Recognition of IsdG by a nanobody

The target was IsdG, a heme-degrading monooxygenase from Bacillales. The site combined helices bearing aromatic and charged side chains with neighboring strands and a polar loop.

Target sequence: MVIVQNKTLITKGNGDLLVERFNKVGQIEHAEGFLGLEVLTNMKSKEQDEIVISTRWESKDDFYLWTKSQAFRDAHSGKNKRPDYIIGNEVSFFSVDVVRMPIAQAL

Starting nanobody sequence: QVQLVESGGGLVQAGGSLRLSCAASGFTFGLLIMHWYRQAPGKEREWVAAIIDEIDLTHYADSVKGRFTISRDNAKNTVYLQMNSLKPEDTAVYYCNVLQMLNPEIPEEYWGQGTQVTVSA

Every structure and every judgment of binding here came from computation, not measurement. Numbering runs sequentially along each chain and follows no antibody scheme.

In the starting model, the binder's CDR1 loop reached target Phe63, Asn89 and Val91, CDR2 lay against Lys60 and Tyr64, and CDR3 met Phe22, Phe72 and Arg82. Each candidate was built on and compared with the template, meaning the best design so far. Throughout, substituted residues belong to the binder, and the partners they touch belong to the target.

Candidate 1. G30W, L99S and I106E replaced a glycine grazing target Asn89, a leucine against Phe72 and Arg73, and an isoleucine against Arg21. This binder was predicted to bind more weakly than the template. Trp30 met Val91 and Phe93, and Glu106 formed a salt bridge with Arg21, but Ser99 only brushed Ala71. The pose shifted and binder Leu31 lost Phe63 and Val91, which may have outweighed the gains.

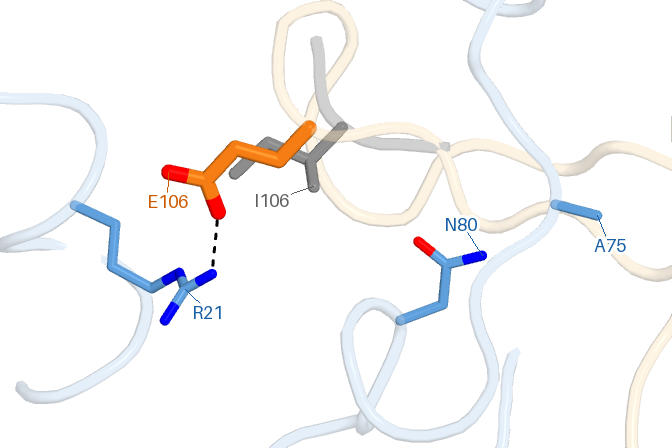
I106E is shown with target Arg21, Ala75 and Asn80, with the old side chain gray, the new one orange and target residues blue. In every panel, a dashed line is a polar contact in that particular model; some don't hold up in repeat predictions, and the text doesn't count them.

Candidate 2. L57G removed a CDR2 side chain resting on target Lys60 and Tyr64. For this substitution, predicted binding was far lower. No reliable pose emerged, but glycine presumably withdrew nonpolar cover from the tyrosine and loosened the loop.

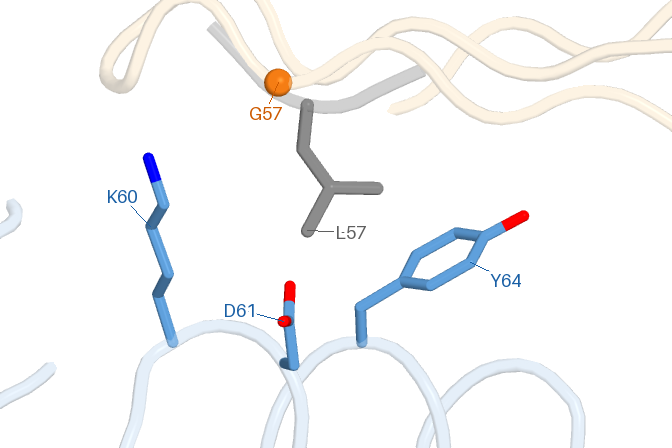
L57G is shown with target Lys60, Asp61 and Tyr64.

Candidate 3. I55F and I106V altered Ile55, which touched target Lys60 and Phe93 and made a backbone hydrogen bond to the lysine, and Ile106, which touched Arg21. The computed verdict was greatly reduced binding. The binder could not be placed with confidence, so crowding by the larger ring remained a conjecture.

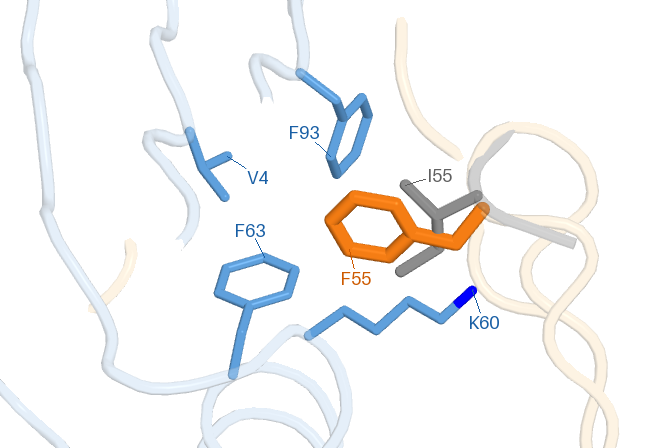
I55F is shown with target Val4, Lys60, Phe63 and Phe93.

Candidate 4. L57E put an acid in place of the leucine covering target Lys60 and Tyr64. It was expected to weaken binding. Glu57 formed a salt bridge with Lys60 but left Tyr64 and lay near the like-charged Asp61, while binder Ile55 and His59 lost their hydrogen bonds. Together with the glycine result, this suggested a need for nonpolar bulk here.

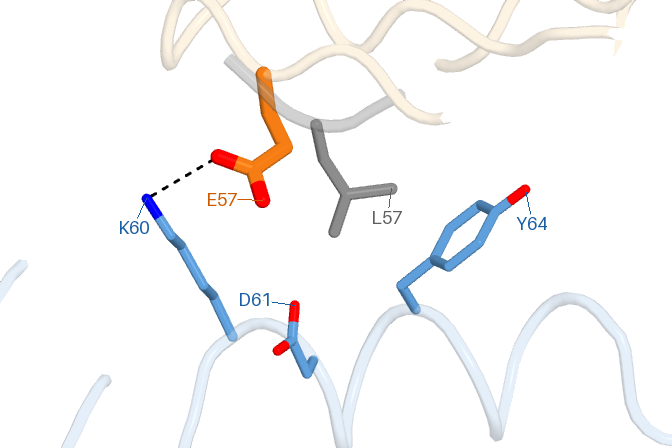
L57E is shown with target Lys60, Asp61 and Tyr64.

Candidate 5. E108M replaced a CDR3 glutamate that formed a salt bridge with target Arg82. In the prediction, this variant engaged the target more strongly and became the template. Met108 lay against Asn80 and Arg82, and binder Tyr110 also reached Asn80. An exposed ion pair competes with water, so a flexible nonpolar chain along this loop may have been worth more.

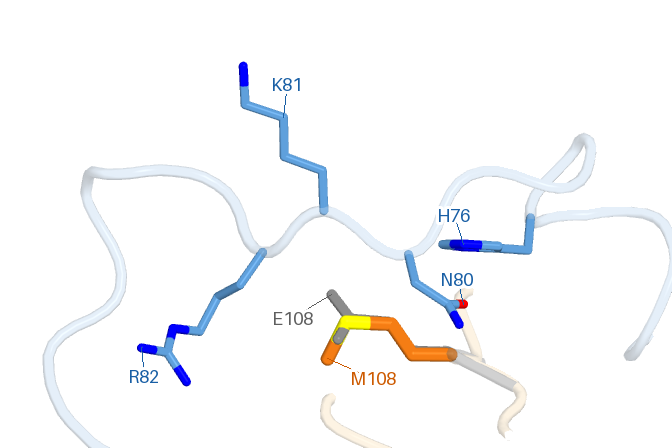
E108M is shown with target His76, Asn80, Lys81 and Arg82.

Candidate 6. D56G, I106S and P107A changed an aspartate grazing target Lys60, the isoleucine on Arg21, and a proline that touched Phe72 and made a backbone hydrogen bond to His76. The set outperformed the template in predicted binding and was carried forward. Ala107 kept the proline's contacts, Gly56 still grazed Lys60, and Ser106 brushed Phe72 and His76. Binder Gly30 gained a backbone-to-backbone hydrogen bond with Asn89, although some CDR3 contacts with Asn80 and Asn89 disappeared. More flexible loops may have settled better, but no single substitution could be credited.

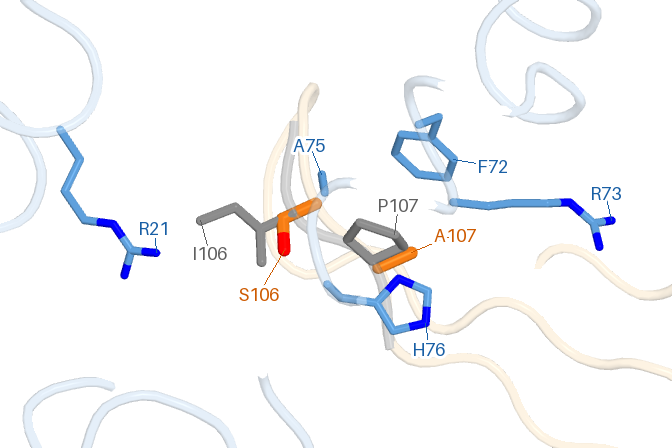
P107A and I106S are shown with target Arg21, Phe72 and His76.

Candidate 7. G30S, L31D and M108S altered the glycine bonded to target Asn89, a leucine against Phe63, Val91 and Phe93, and the methionine on Asn80. This binder was predicted to bind far more weakly. Asp31 and Ser108 hydrogen-bonded to the backbones of Val91 and Lys81, respectively, but Ser30 had no stable partner. Placing a charge on a nonpolar patch was one plausible cost.

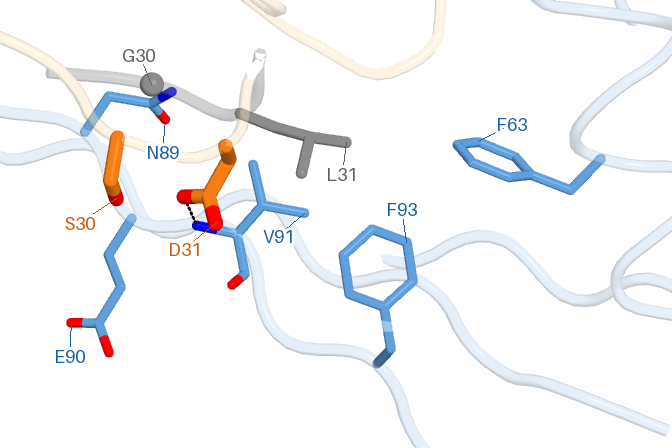
L31D and G30S are shown with target Phe63, Asn89, Val91 and Phe93.

Candidate 8. H35V and E54F replaced a histidine lightly touching target Tyr64 and Arg73 and a glutamate against Phe93. For this pair, computed binding was much lower. Val35 only grazed Arg73, Phe54 found no lasting contact, and binder Ile55 lost its hold on Lys60, suggesting that CDR2 had been disturbed.

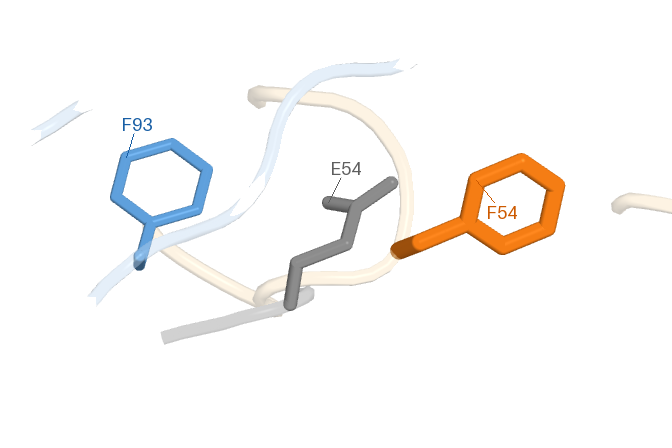
E54F is shown with target Phe93.

Candidate 9. M34F and M101L changed two methionines, the first without a stable target contact and the second against Phe63 and Phe72. The predicted verdict was improved binding, and both entered the template. Leu101 kept both aromatic partners, while Phe34 stayed off the interface. Binder Ile33 gained Tyr64 and Met108 regained Arg82, though some other contacts lapsed. The less flexible leucine may have fitted better, or Phe34 may have adjusted CDR1 from within; the contacts did not settle which.

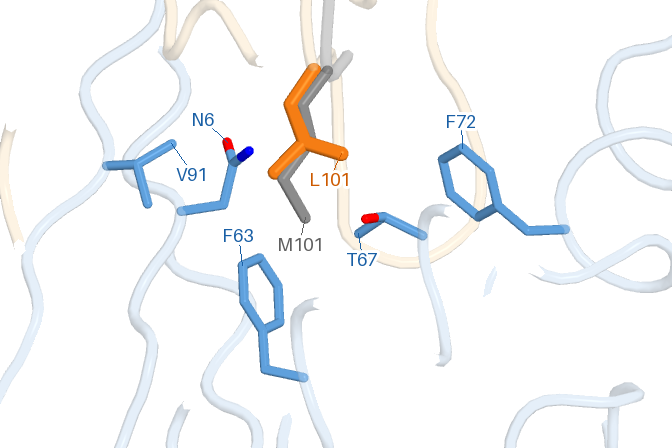
M101L is shown with target Phe63, Thr67 and Phe72.

Candidate 10. I52T made a side chain against target Tyr64 smaller and more polar. It was expected to leave binding about as it was, and the template was kept. Thr52 only skimmed Tyr64 and Phe93, while binder Ile55 lost Lys60 and Leu57 lost Tyr64. The contacts did not explain this tolerance.

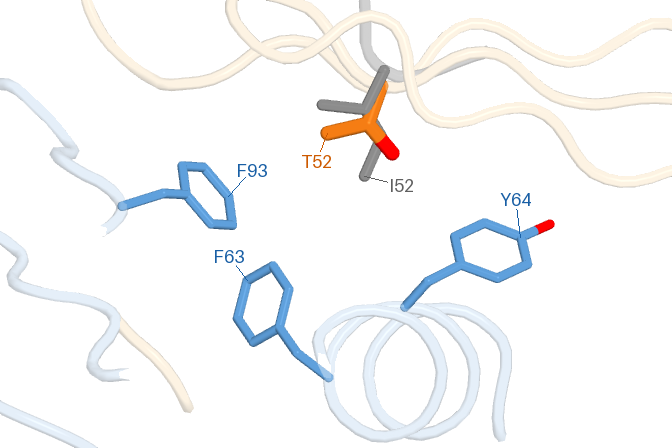
I52T is shown with target Phe63, Tyr64 and Phe93.

Candidate 11. I33R, L57I and L102F changed an isoleucine on target Tyr64 and Thr67, the leucine on Lys60 and Tyr64, and a leucine whose backbone bonded to Asn6. The modelled variant engaged the target far less strongly. Ile57 kept both partners, and Phe102 met Arg82 and Asn89. Arg33 retained Tyr64 and bonded to the backbone of Thr67 but sat near Arg73, so repulsion may have contributed. Binder Tyr37 also lost its hydrogen bond to Arg73.

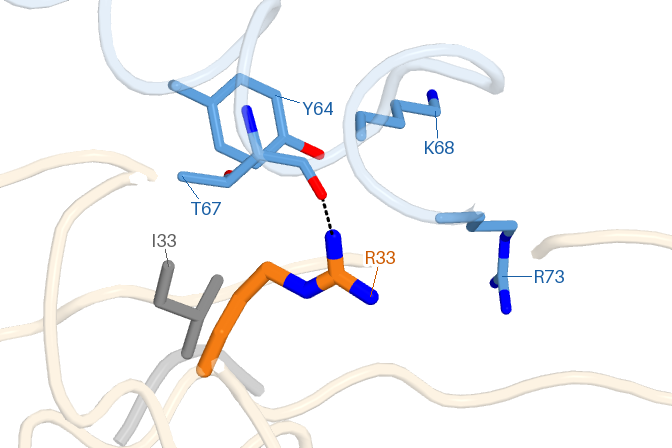
I33R is shown with target Tyr64, Thr67, Lys68 and Arg73.

Candidate 12. S106G and M108N replaced a serine brushing target Phe72 and His76 and the methionine spanning Asn80, Lys81 and Arg82. The pair underperformed the template in predicted binding. Gly106 kept the light contacts, whereas Asn108 touched Asn80 and bonded to the backbone of Lys81 but lost Arg82. A short amide may have covered this loop less well, although added flexibility from glycine could also have mattered.

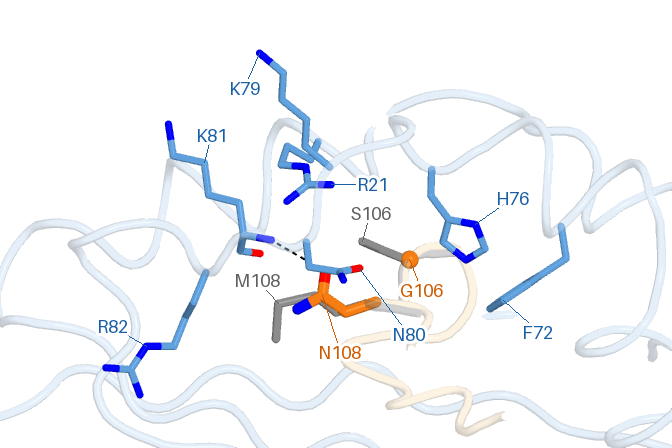
M108N and S106G are shown with target Phe72, His76, Asn80, Lys81 and Arg82.

Candidate 13. F29W and I33S altered a phenylalanine against target Arg82, Gly88 and Asn89 and the isoleucine on Tyr64 and Thr67. This binder was computed to bind much more weakly. Trp29 lay against Arg82, Ile86 and Asn89, while Ser33 scarcely reached Tyr64. Lost packing on the helix was a likely cause, though it was not isolated.

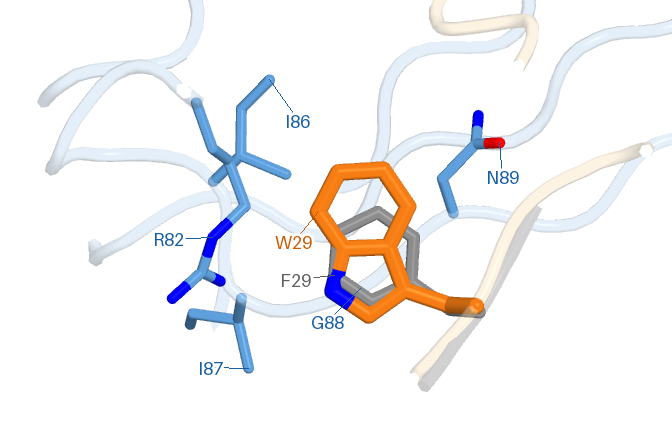
F29W is shown with target Arg82, Ile86, Gly88 and Asn89.

Candidate 14. H35V and G56Y replaced the histidine, by then resting on target Tyr64, and the glycine grazing Lys60. For these substitutions, predicted binding was far lower. Neither new residue held a stable target contact. Both candidates containing H35V had fallen steeply, which implicated the histidine without testing it alone.

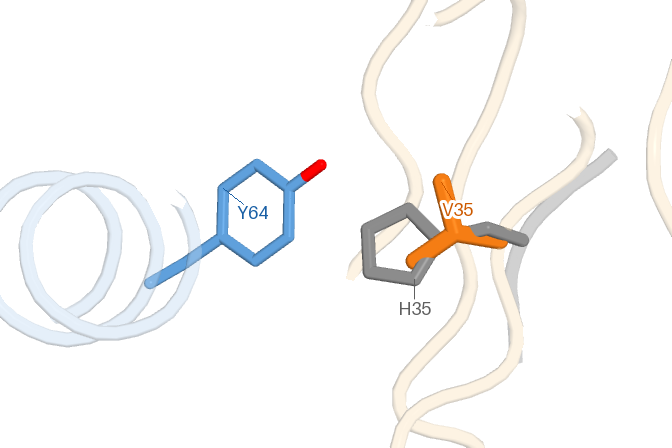
H35V is shown with target Tyr64.

Candidate 15. F29L, L101V and E105L changed the phenylalanine on target Arg82, Gly88 and Asn89, the leucine on Phe63 and Phe72, and a glutamate against Phe22 and Ile28, near Glu29. The modelled verdict was reduced binding. Leu29 and Leu105 preserved their predecessors' packing, and the like-charge pairing disappeared, but Val101 no longer reached Phe63. Valine was perhaps too short to bridge the two rings.

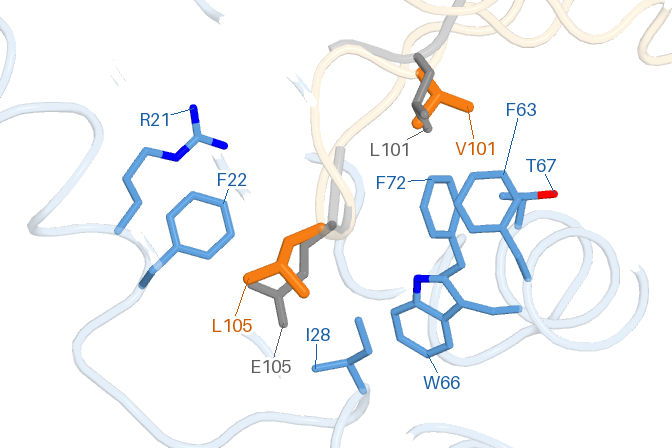
E105L and L101V are shown with target Phe22, Ile28, Phe63 and Phe72.

Candidate 16. L99F, L101M and N103S altered a leucine skimming target Thr67, Phe72 and His76, the leucine bridging Phe63 and Phe72, and an asparagine on Phe22. They were expected to weaken binding. Phe99 pressed against Phe72, Arg73 and His76, and Ser103 kept Phe22, but Met101 lost Phe72 and binder Ile33 lost Tyr64. Methionine had reached both rings earlier, so the new phenylalanine may have displaced it.

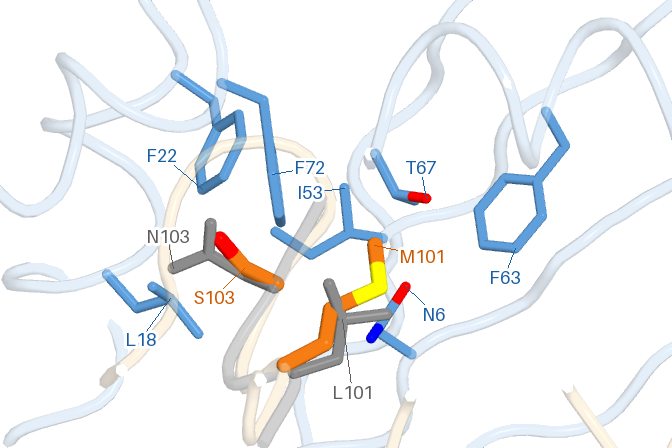
L101M and N103S are shown with target Phe22, Phe63 and Phe72.

Candidate 17. N103P and E105Q replaced two residues against target Phe22, the second also touching Ile28. As modelled, the variant engaged the target far less strongly. Pro103 lay instead against Thr8, Ile86 and Asn89, and Gln105 merely brushed Ala75, His76 and Asn80. Binder Pro104 lost Thr55 and its backbone hydrogen bond to Trp66. Consecutive prolines restrict a backbone and probably redirected the CDR3 tip.

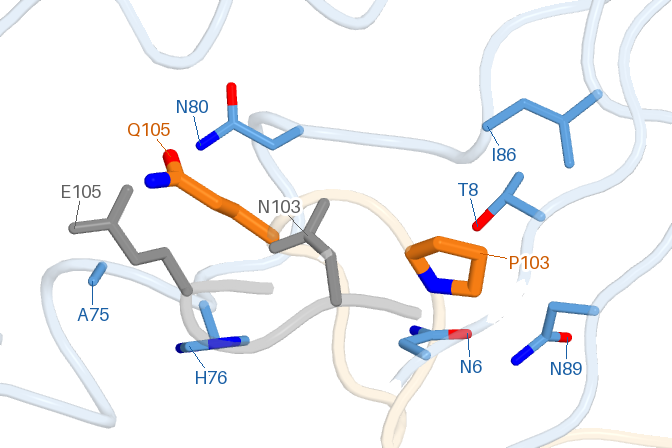
E105Q and N103P are shown with target Thr8, His76, Asn80, Ile86 and Asn89.

Candidate 18. I33T and L99V shortened the isoleucine on target Tyr64 and Thr67 and the leucine skimming Thr67, Phe72 and His76. The pair fell far below the template in predicted binding. Thr33 kept only Tyr64, and Val99 just grazed Phe72. Both had withdrawn from Thr67, possibly leaving a gap over the helix.

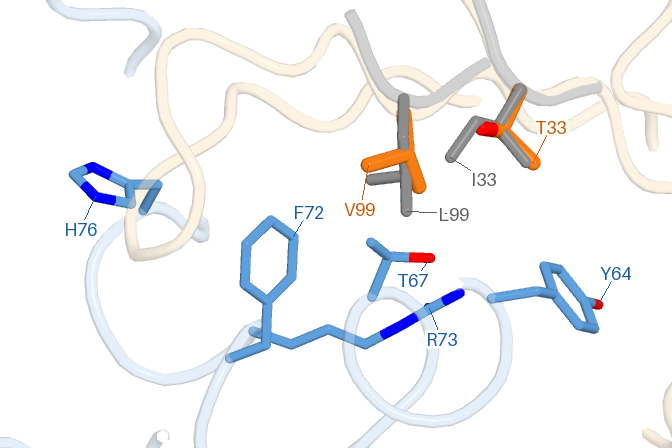
I33T and L99V are shown with target Tyr64, Thr67, Phe72 and His76.

Candidate 19. F29S removed the ring lying against target Arg82, Gly88 and Asn89. This binder was predicted to bind about as strongly as the template, which was retained. Ser29 made only a glancing contact with Asn89. The ring apparently contributed little despite its contacts, perhaps because its partners were largely polar.

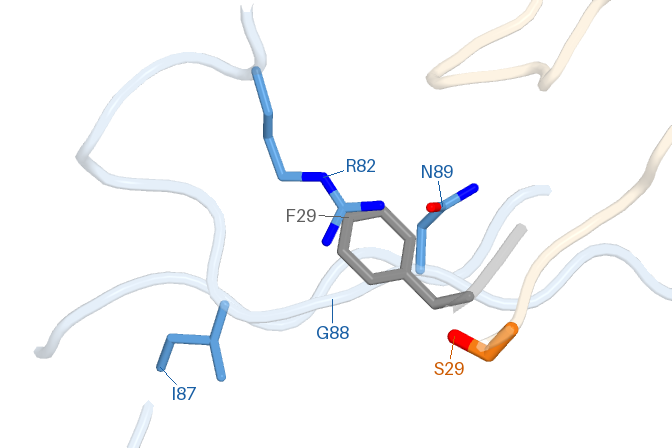
F29S is shown with target Arg82, Ile87, Gly88 and Asn89.

The best design overall was candidate 9, which carried M34F, D56G, M101L, I106S, P107A and E108M. Its predicted binding was far better than that of the starting nanobody, and its interface was modelled with confidence.

Final sequence: QVQLVESGGGLVQAGGSLRLSCAASGFTFGLLIFHWYRQAPGKEREWVAAIIDEIGLTHYADSVKGRFTISRDNAKNTVYLQMNSLKPEDTAVYYCNVLQLLNPESAMEYWGQGTQVTVSA

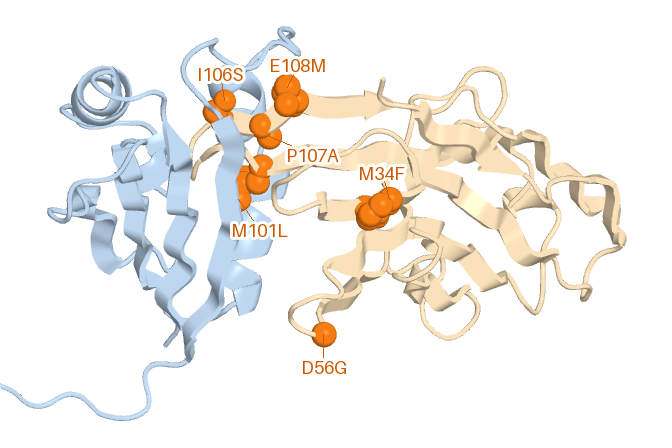
The whole final complex is shown with the target pale blue, the binder pale orange and side chains that differ from the start as orange spheres.

The predictions favored a binder that covered the target helix around Tyr64 with Ile33, His35 and Leu57. The case for an aliphatic side chain at position 57 rested on single substitutions, whereas positions 33 and 35 were changed only in combinations, all with large predicted losses. Medium-sized nonpolar residues appeared to suit the aromatic patches, with binder Leu31 on Phe63, Val91 and Phe93, and Leu101 bridging Phe63 and Phe72. At binder position 108, a long nonpolar chain along the target's Asn80 to Arg82 loop was preferred to a salt bridge.

The favored design also kept its CDR3 tip, Asn103 to Glu105, against target Phe22, and carried small residues, adopted together, at positions 56, 106 and 107. Its polar links included binder Gly30 to Asn89, His59 to Asp61, and Tyr37 and Glu109 to Arg73. Positions 29 and 52 tolerated smaller polar residues.

The predictions disfavored glycine or glutamate at binder position 57. With the caution due to combined substitutions, they also argued against charge at 31 or 33, shorter side chains at 33, 35, 101 or 108, aromatic bulk at 54 to 56, and proline at 103. New salt bridges and hydrogen bonds generally did not make up for lost nonpolar packing in these models.